Biochemist: What surface of the target, the cyanobacterial protein IsiD, does this nanobody cover?

The target sequence is MTASITPERLAAFDEAMAAELARRLEEDDYPSPFDGLTDWHLMRALAIHRPELARPYVHLVDQEPFDED

The starting nanobody is QVQLQESGGGLVQAGGSLRLSCAASGRTDRTRAMGWFRQAPGKEREFVAAIKWKRGSTYDADSVKGRFAISRDNAKNTVYLQMNSLKPEDTAVYYCAALFGYYFSTSESAWAYWGQGTQVTVSS

Structure prediction before any mutation:
């Protein structure tokens, strides 16, 4: 993870930022398969801590992470 | 549900090549990546290679990097594994798998659907 997911970072999100995050995840707009994980974790944190903002996008983070290596 | 059918396995001499195919059918609209795992006798199933379905980015395990190449044909809902410079250590049952979620992982527990496997045997 390149940056921490903090309460301050989550509080700074608005509807446009959440929509762009969702667009990148939905479209797989990343150079490699692992590059999207930071965005996945950020959307997951929004779903937990800012559910009103993440509600349209919860389908992108429905599954628990399985990478335990 | 998604059904996966592997083909292209067989016996080949060391240094040789094979191309595996995996055809996907059924409800494939939720598939986010396709990939290959393999299992040698007495070993755990291990990740080999994956390709993201929408943008086609790939990731290869270190043990096969530079020798194997994963590719896809979206019109046929098919992925391929080109295996070059084969070694006896590559002998295994090769499994095609499909990943539904947006969390990419090389852990087998993350992959929702599996084929029945195709045997690849590399003789010395």
């Amino acid at each position: 993870m390149t940056a921490s997911i903090t309460p301050e970072r989550l509080a700074a999100f608005d509807e446009a930022m959440a929509a762009e995050l969702a667009r990148r995840l939905e479209e797989d707009d990343y150079p490699s398969p692992f590059d999207g994980l930071t965005d996945w974790h950020l959307m997951r944190a929004l779903a937990i801590h800012r559910p009103e903002l993440a509600r349209p996008y919860v389908h992108l983070v429905d599954q628990e992470p399985f990478d335990e290596d | 549900q998604v059904q996966l059918q592997e083909s292209g396995g067989g016996l080949v001499q060391a240094g040789g090549s094979l191309r595996l195919s995996c055809a996907a059918s059924g409800r494939t609209d939720r598939t986010r990546a396709m990939g290959w795992f393999r299992q040698a006798p007495g070993k755990e199933r291990e990740f080999v290679a994956a390709i993201k379905w929408k943008r086609g980015s790939t990731y290869d395990a270190d043990s096969v990097k530079g020798r194997f190449a994963i590719s896809r044909d979206n019109a046929k809902n098919t992925v391929y594994l080109q295996m070059n410079s084969l070694k006896p250590e590559d002998t295994a049952v090769y499994y095609c798998a499909a990943l539904f979620g947006y969390y990419f992982s090389t852990s087998e527990s993350a992959w929702a659907y599996w084929g029945q496997g195709t045997q690849v045997t590399v003789s010395s």

Structural biologist: It covers an acidic stretch, E26 to D29, and a neighboring hydrophobic patch including P33, F34, L37 and W40. Every structure and binding verdict here comes from computer modeling, not measurement. Numbering is sequential along each chain, with no antibody scheme, and replacements are always in the nanobody.

Biochemist: The first trial combines S57T, Y103V and S105K. S57 lies against target S32 and P33, Y103 meets target L37, W40 and H41, and S105 has no steady partner. Should I expect binding to stay intact or change?

Structural biologist: Change, for the worse, by prediction. No reliable pose emerges. Valine may be too short to replace tyrosine, but the blame can't be apportioned. The starting design remains the incumbent, our best so far.

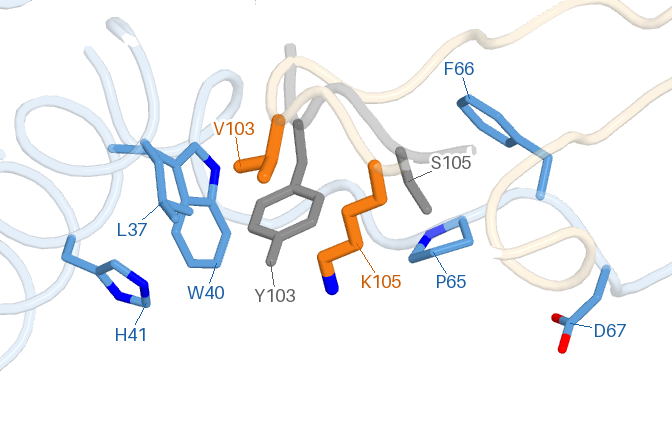
Y103V and S105K with target L37, W40, H41 and P65 to D67; old side chains are gray, new ones orange and target residues blue. Throughout, dashed lines are the polar contacts of just the one model drawn; the description keeps to bonds found in a majority of the models.

Biochemist: Next come K52H, F104L and S105Y. K52 touches target P33 and forms a salt bridge with D28, while F104 rests against target P33 and F34. Which way does affinity shift?

Structural biologist: Sharply downward, the model predicts, with no dependable pose. Losing either the charge or the aromatic ring could be responsible, as could the added bulk at 105.

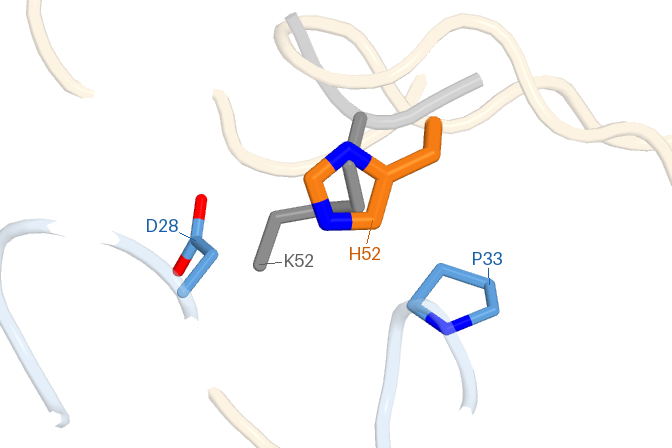
K52H with target D28 and P33.

Biochemist: Y102, in CDR3, contacts target L25, E26 and L60 and hydrogen-bonds to E26. Would I regret ordering Y102H?

Structural biologist: Probably; predicted binding gets much worse, and the nanobody's placement becomes uncertain. A smaller, more polar ring may suit those leucines poorly.

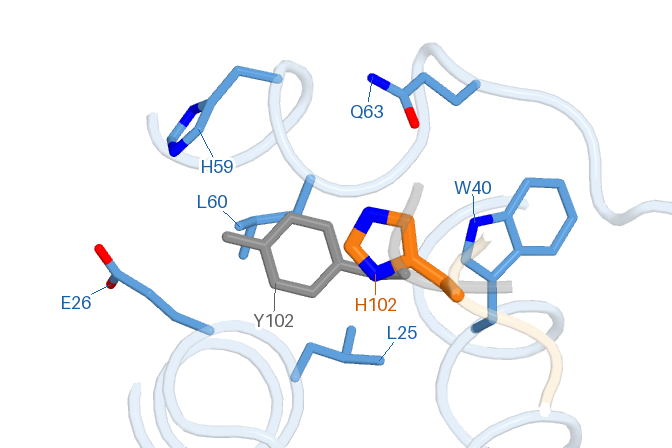
Y102H with target L25, E26, W40, H59, L60 and Q63.

Biochemist: Is S105K alone, replacing that unpartnered CDR3 serine, an upgrade or a downgrade?

Structural biologist: A large predicted downgrade, without a trustworthy pose. The contacts don't explain it, but adding positive charge evidently doesn't guarantee a gain against an acidic target.

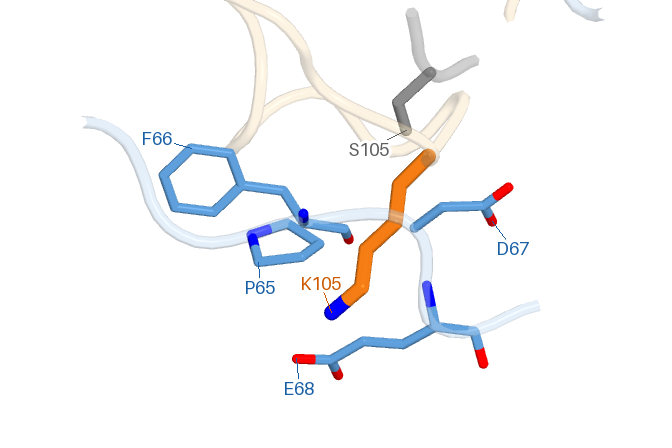
S105K laid onto the earlier design's pose, with target P65 to E68.

Biochemist: G101, also in CDR3, only grazes target Q63. Should I expect G101L to change binding?

Structural biologist: Yes, for the better, in the model, and it becomes the incumbent. Leucine settles against Q63, probably filling space that glycine left empty. The nanobody's R32 also gains hydrogen bonds to the backbone of target L25 and E26, though Y102 loses touch with L25.

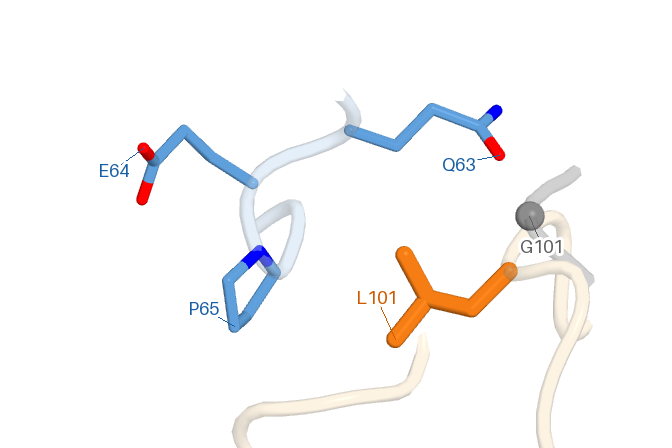
G101L with target Q63, E64 and P65.

Biochemist: The nanobody's own D29, in CDR1, has no consistent target contact. Predict the direction for D29S.

Structural biologist: Upward; affinity likely rises, and this is the new incumbent. Serine finds no partner either, but the nanobody's Y113 gains a hydrogen bond to the backbone of target D67. Removing a negative charge may ease longer-range repulsion from the acidic target.

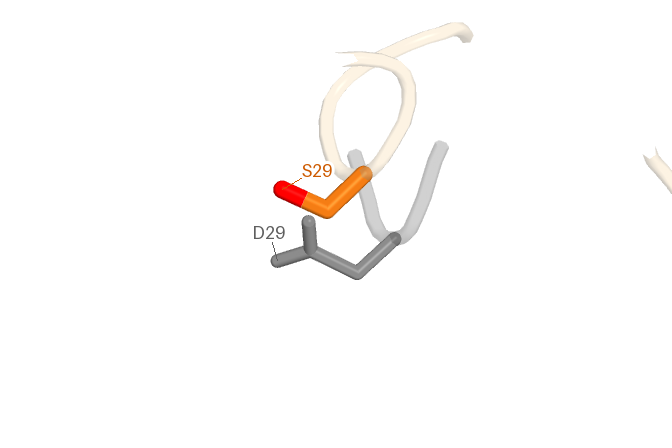
D29S in the nanobody, with no target residue close enough to draw.

Biochemist: L101 now sits against target Q63 and P65. Is L101F something I'd regret ordering?

Structural biologist: Probably; modeled binding gets worse. Phenylalanine keeps Q63 but loses P65, suggesting that a branched side chain fits here better than a flat ring.

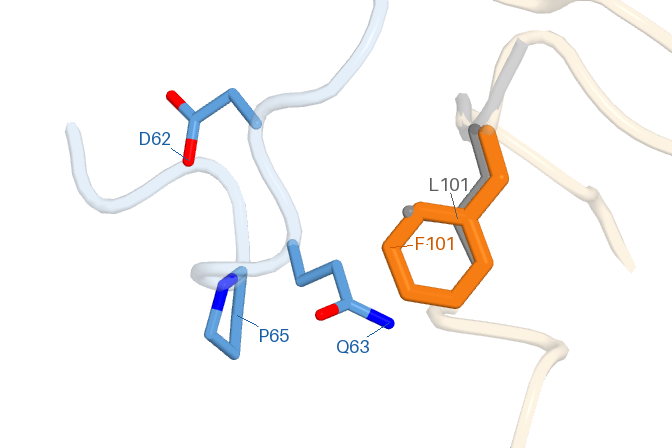
L101F with target D62, Q63 and P65.

Biochemist: Y113W replaces the tyrosine bonded to the backbone of target D67. Upgrade or downgrade?

Structural biologist: Neither; a predicted sideways move, so the incumbent stays. Tryptophan trades that bond for contact with target P65. The nanobody's F100 picks up target Q63 and E64, while K52 loses target P33 and L101 loses P65. Gains and losses seem to cancel.

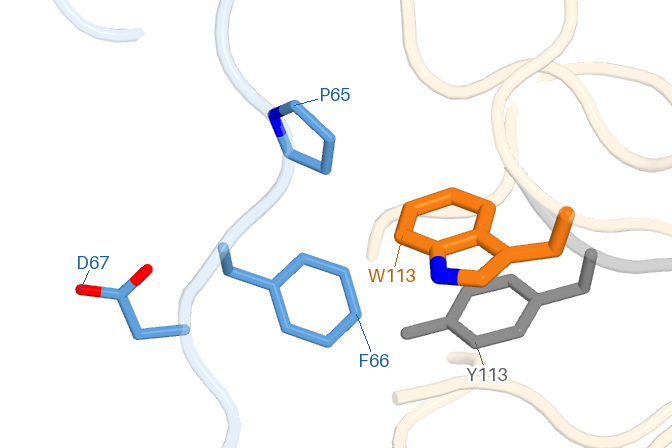
Y113W with target P65, F66 and D67.

Biochemist: F104, in CDR3, lies against target P33 and F34. Does F104W leave binding intact or change it?

Structural biologist: The prediction changes greatly, for the worse, and no convincing complex forms. Aromatic character alone seems insufficient; the larger ring system may not fit.

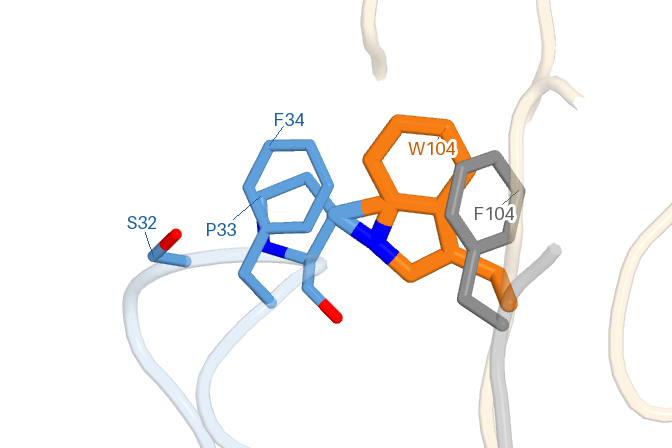
F104W with target S32, P33 and F34.

Biochemist: Now R27S, Y103L and S105I. In the incumbent, R27 forms a salt bridge with target D69, Y103 contacts target L37 and W40, and S105 brushes target F34. Where does affinity go?

Structural biologist: Likely far down, with the pose unresolved. The trial removes a charge pair and an aromatic ring and enlarges residue 105, and any of these could hurt.

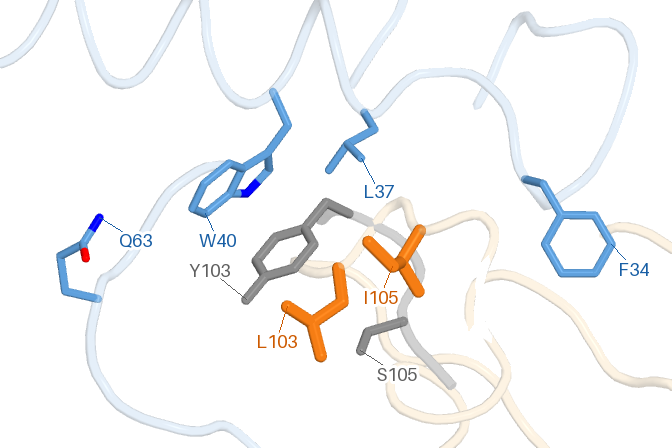
Y103L and S105I with target F34, L37, W40 and Q63.

Biochemist: Would I regret R30H, R32W and F100L together? R30 forms a salt bridge with target D67, R32 bonds to the backbone of target L25 and E26, and F100 touches target P65 and D67.

Structural biologist: Probably; computed binding is much worse, and no pose is credible. Losing both CDR1 arginines could cost hydrogen bonds and charge attraction, but no replacement is isolated.

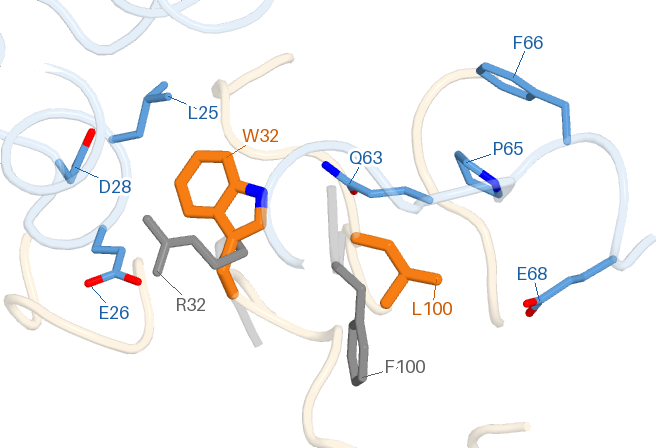
F100L and R32W with target L25, E26, D28, Q63, P65, F66 and E68.

Biochemist: Y102 still hydrogen-bonds to target E26 and leans on E26 and L60. Is Y102P an upgrade or a downgrade?

Structural biologist: A steep downgrade in the prediction, which yields no reliable arrangement. Proline removes the aromatic ring and restricts the backbone, so it may spoil both packing and loop shape.

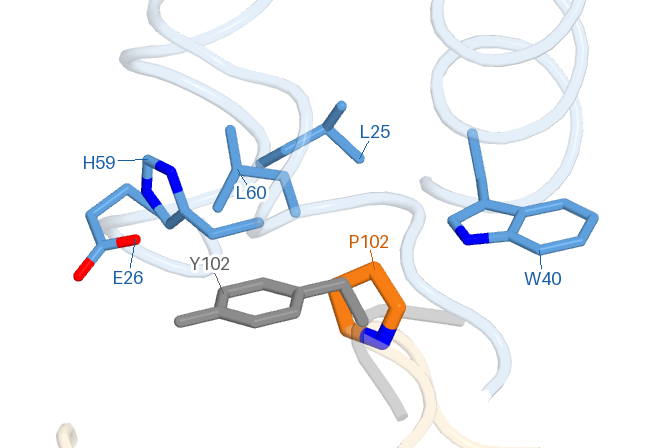
Y102P with target L25, E26, W40, H59 and L60.

Biochemist: R55, in CDR2, lies along target D28 and D29, forming a salt bridge with the latter. Should I expect R55L to change binding?

Structural biologist: Yes, much for the worse, as modeled. Leucine only skims target E27 and D28, the pose shifts, and Y102 and Y113 lose their hydrogen bonds to the target. The arginine's charge probably anchors the nanobody on this acidic stretch.

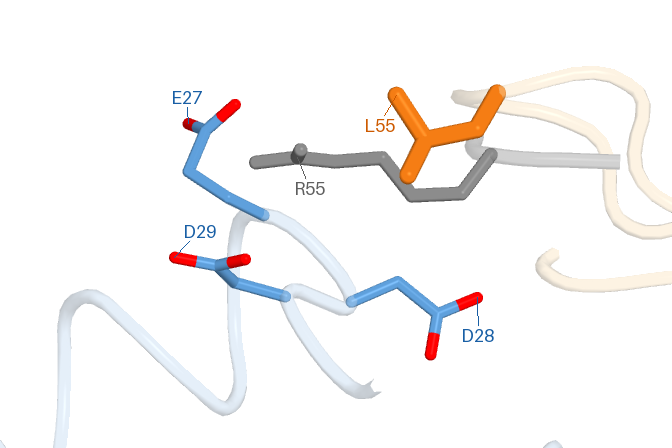
R55L with target E27, D28 and D29.

Biochemist: Predict the direction for L101P, which replaces the leucine against target Q63 and P65.

Structural biologist: Downward; affinity likely drops a long way, and the pose is indeterminate. Proline lacks leucine's reach and may distort CDR3.

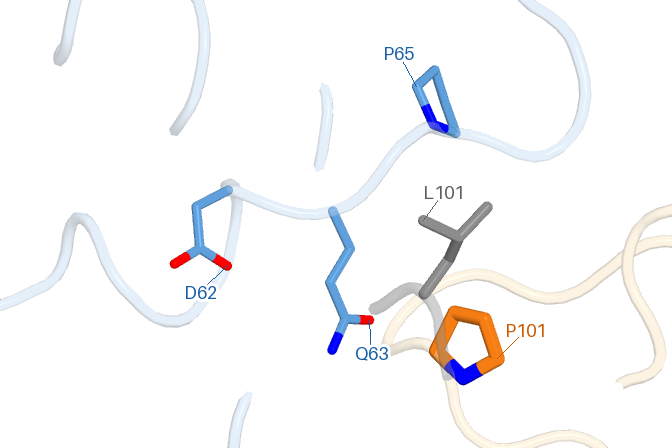
L101P with target D62, Q63 and P65.

Biochemist: Y102F removes the hydroxyl that bonds to target E26, on the ring touching E26 and L60. Would I regret it?

Structural biologist: Not really; predicted binding is about the same, and the incumbent stays. Phenylalanine keeps both packing contacts, although the hydrogen bond goes, as does Y113's to target D67. Set beside histidine and proline, this suggests that the hydrophobic aromatic ring matters more than the hydroxyl.

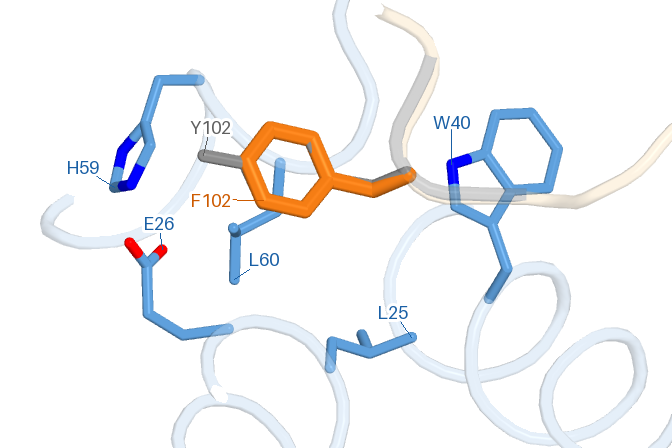
Y102F with target L25, E26, W40, H59 and L60.

Biochemist: Take R30E, R55H and F104S. The arginines pair with target D67 and D29 respectively, and F104 meets target P33 and F34. Upgrade or downgrade?

Structural biologist: A major predicted downgrade, lacking any settled pose. Glutamate could repel D67, histidine is mostly uncharged and serine offers little to pack with, but their effects can't be separated.

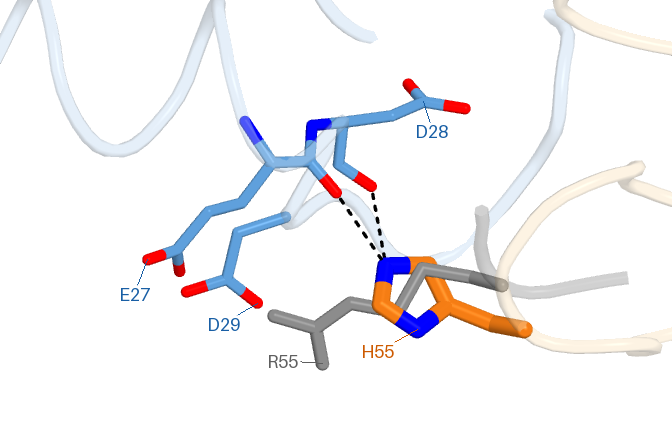
R55H with target E27, D28 and D29.

Biochemist: Should I expect F104K alone, at that same contact with target P33 and F34, to change binding?

Structural biologist: Yes, the forecast is far worse, with no firm placement. A flexible, charged side chain probably suits this nonpolar patch poorly. Together with the tryptophan result, that points to a need for both the right size and hydrophobicity.

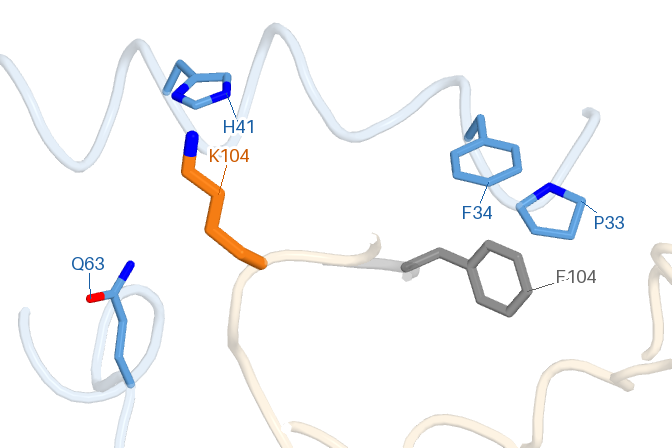
F104K laid onto the earlier design's pose, with target P33, F34, H41 and Q63.

Biochemist: Consider W53L, S57L and F100V. In CDR2, W53 has no steady partner and S57 touches target P33; in CDR3, F100 contacts target P65 and D67. Which way does affinity move?

Structural biologist: Upward; it likely rises, making this the incumbent. L53 remains unpartnered, L57 rests against target S32, and V100 just reaches target Q63. The nanobody's K54 gains contact with target D28, while Y102 and Y113 lose their hydrogen bonds to the target. These contacts don't clearly explain the gain, and no single replacement can take the credit.

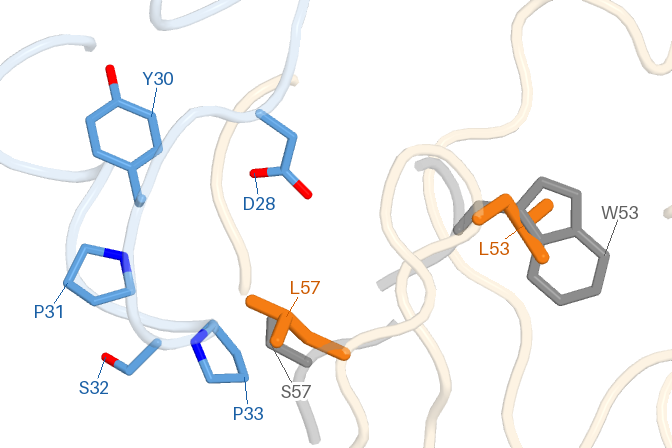
S57L and W53L with target D28 and Y30 to P33.

Biochemist: Which design comes out best overall?

Structural biologist: That one, carrying D29S, W53L, S57L, F100V and G101L. It is predicted to bind far better than the start, with moderate confidence in the modeled interface.

Its sequence is QVQLQESGGGLVQAGGSLRLSCAASGRTSRTRAMGWFRQAPGKEREFVAAIKLKRGLTYDADSVKGRFAISRDNAKNTVYLQMNSLKPEDTAVYYCAALVLYYFSTSESAWAYWGQGTQVTVSS

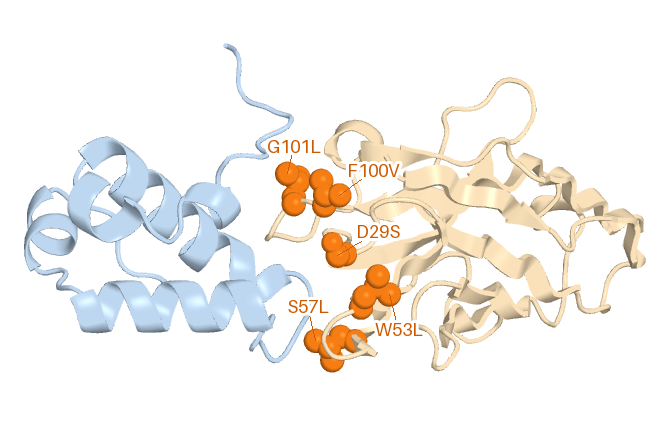
The whole final complex, with the target pale blue, the nanobody pale orange and side chains that differ from the start as orange spheres.

Biochemist: So what does this target want from a binder?

Structural biologist: The predictions favor positive charge facing the acidic stretch: the nanobody's K52, K54 and R55 pair with target D28, E27 and D29 respectively, and its R32 bonds to the backbone of target L25 and E26. Of these, only R55 is tested alone.

In CDR3 they favor closely fitted hydrophobic side chains: leucine at 101 against target Q63 and P65, tyrosine or phenylalanine at 102 against target E26 and L60, and phenylalanine at 104 against target P33 and F34. Y103 covers target L37 and W40, and Y59 and T106 flank target F34, though none is tested alone. Serine is preferred to aspartate at nanobody position 29, and L53, L57 and V100 are supported only as a set.

The predictions argue against proline at 101 or 102, phenylalanine at 101, histidine at 102, tryptophan or lysine at 104, lysine at 105, and trading the charge at 55 for leucine.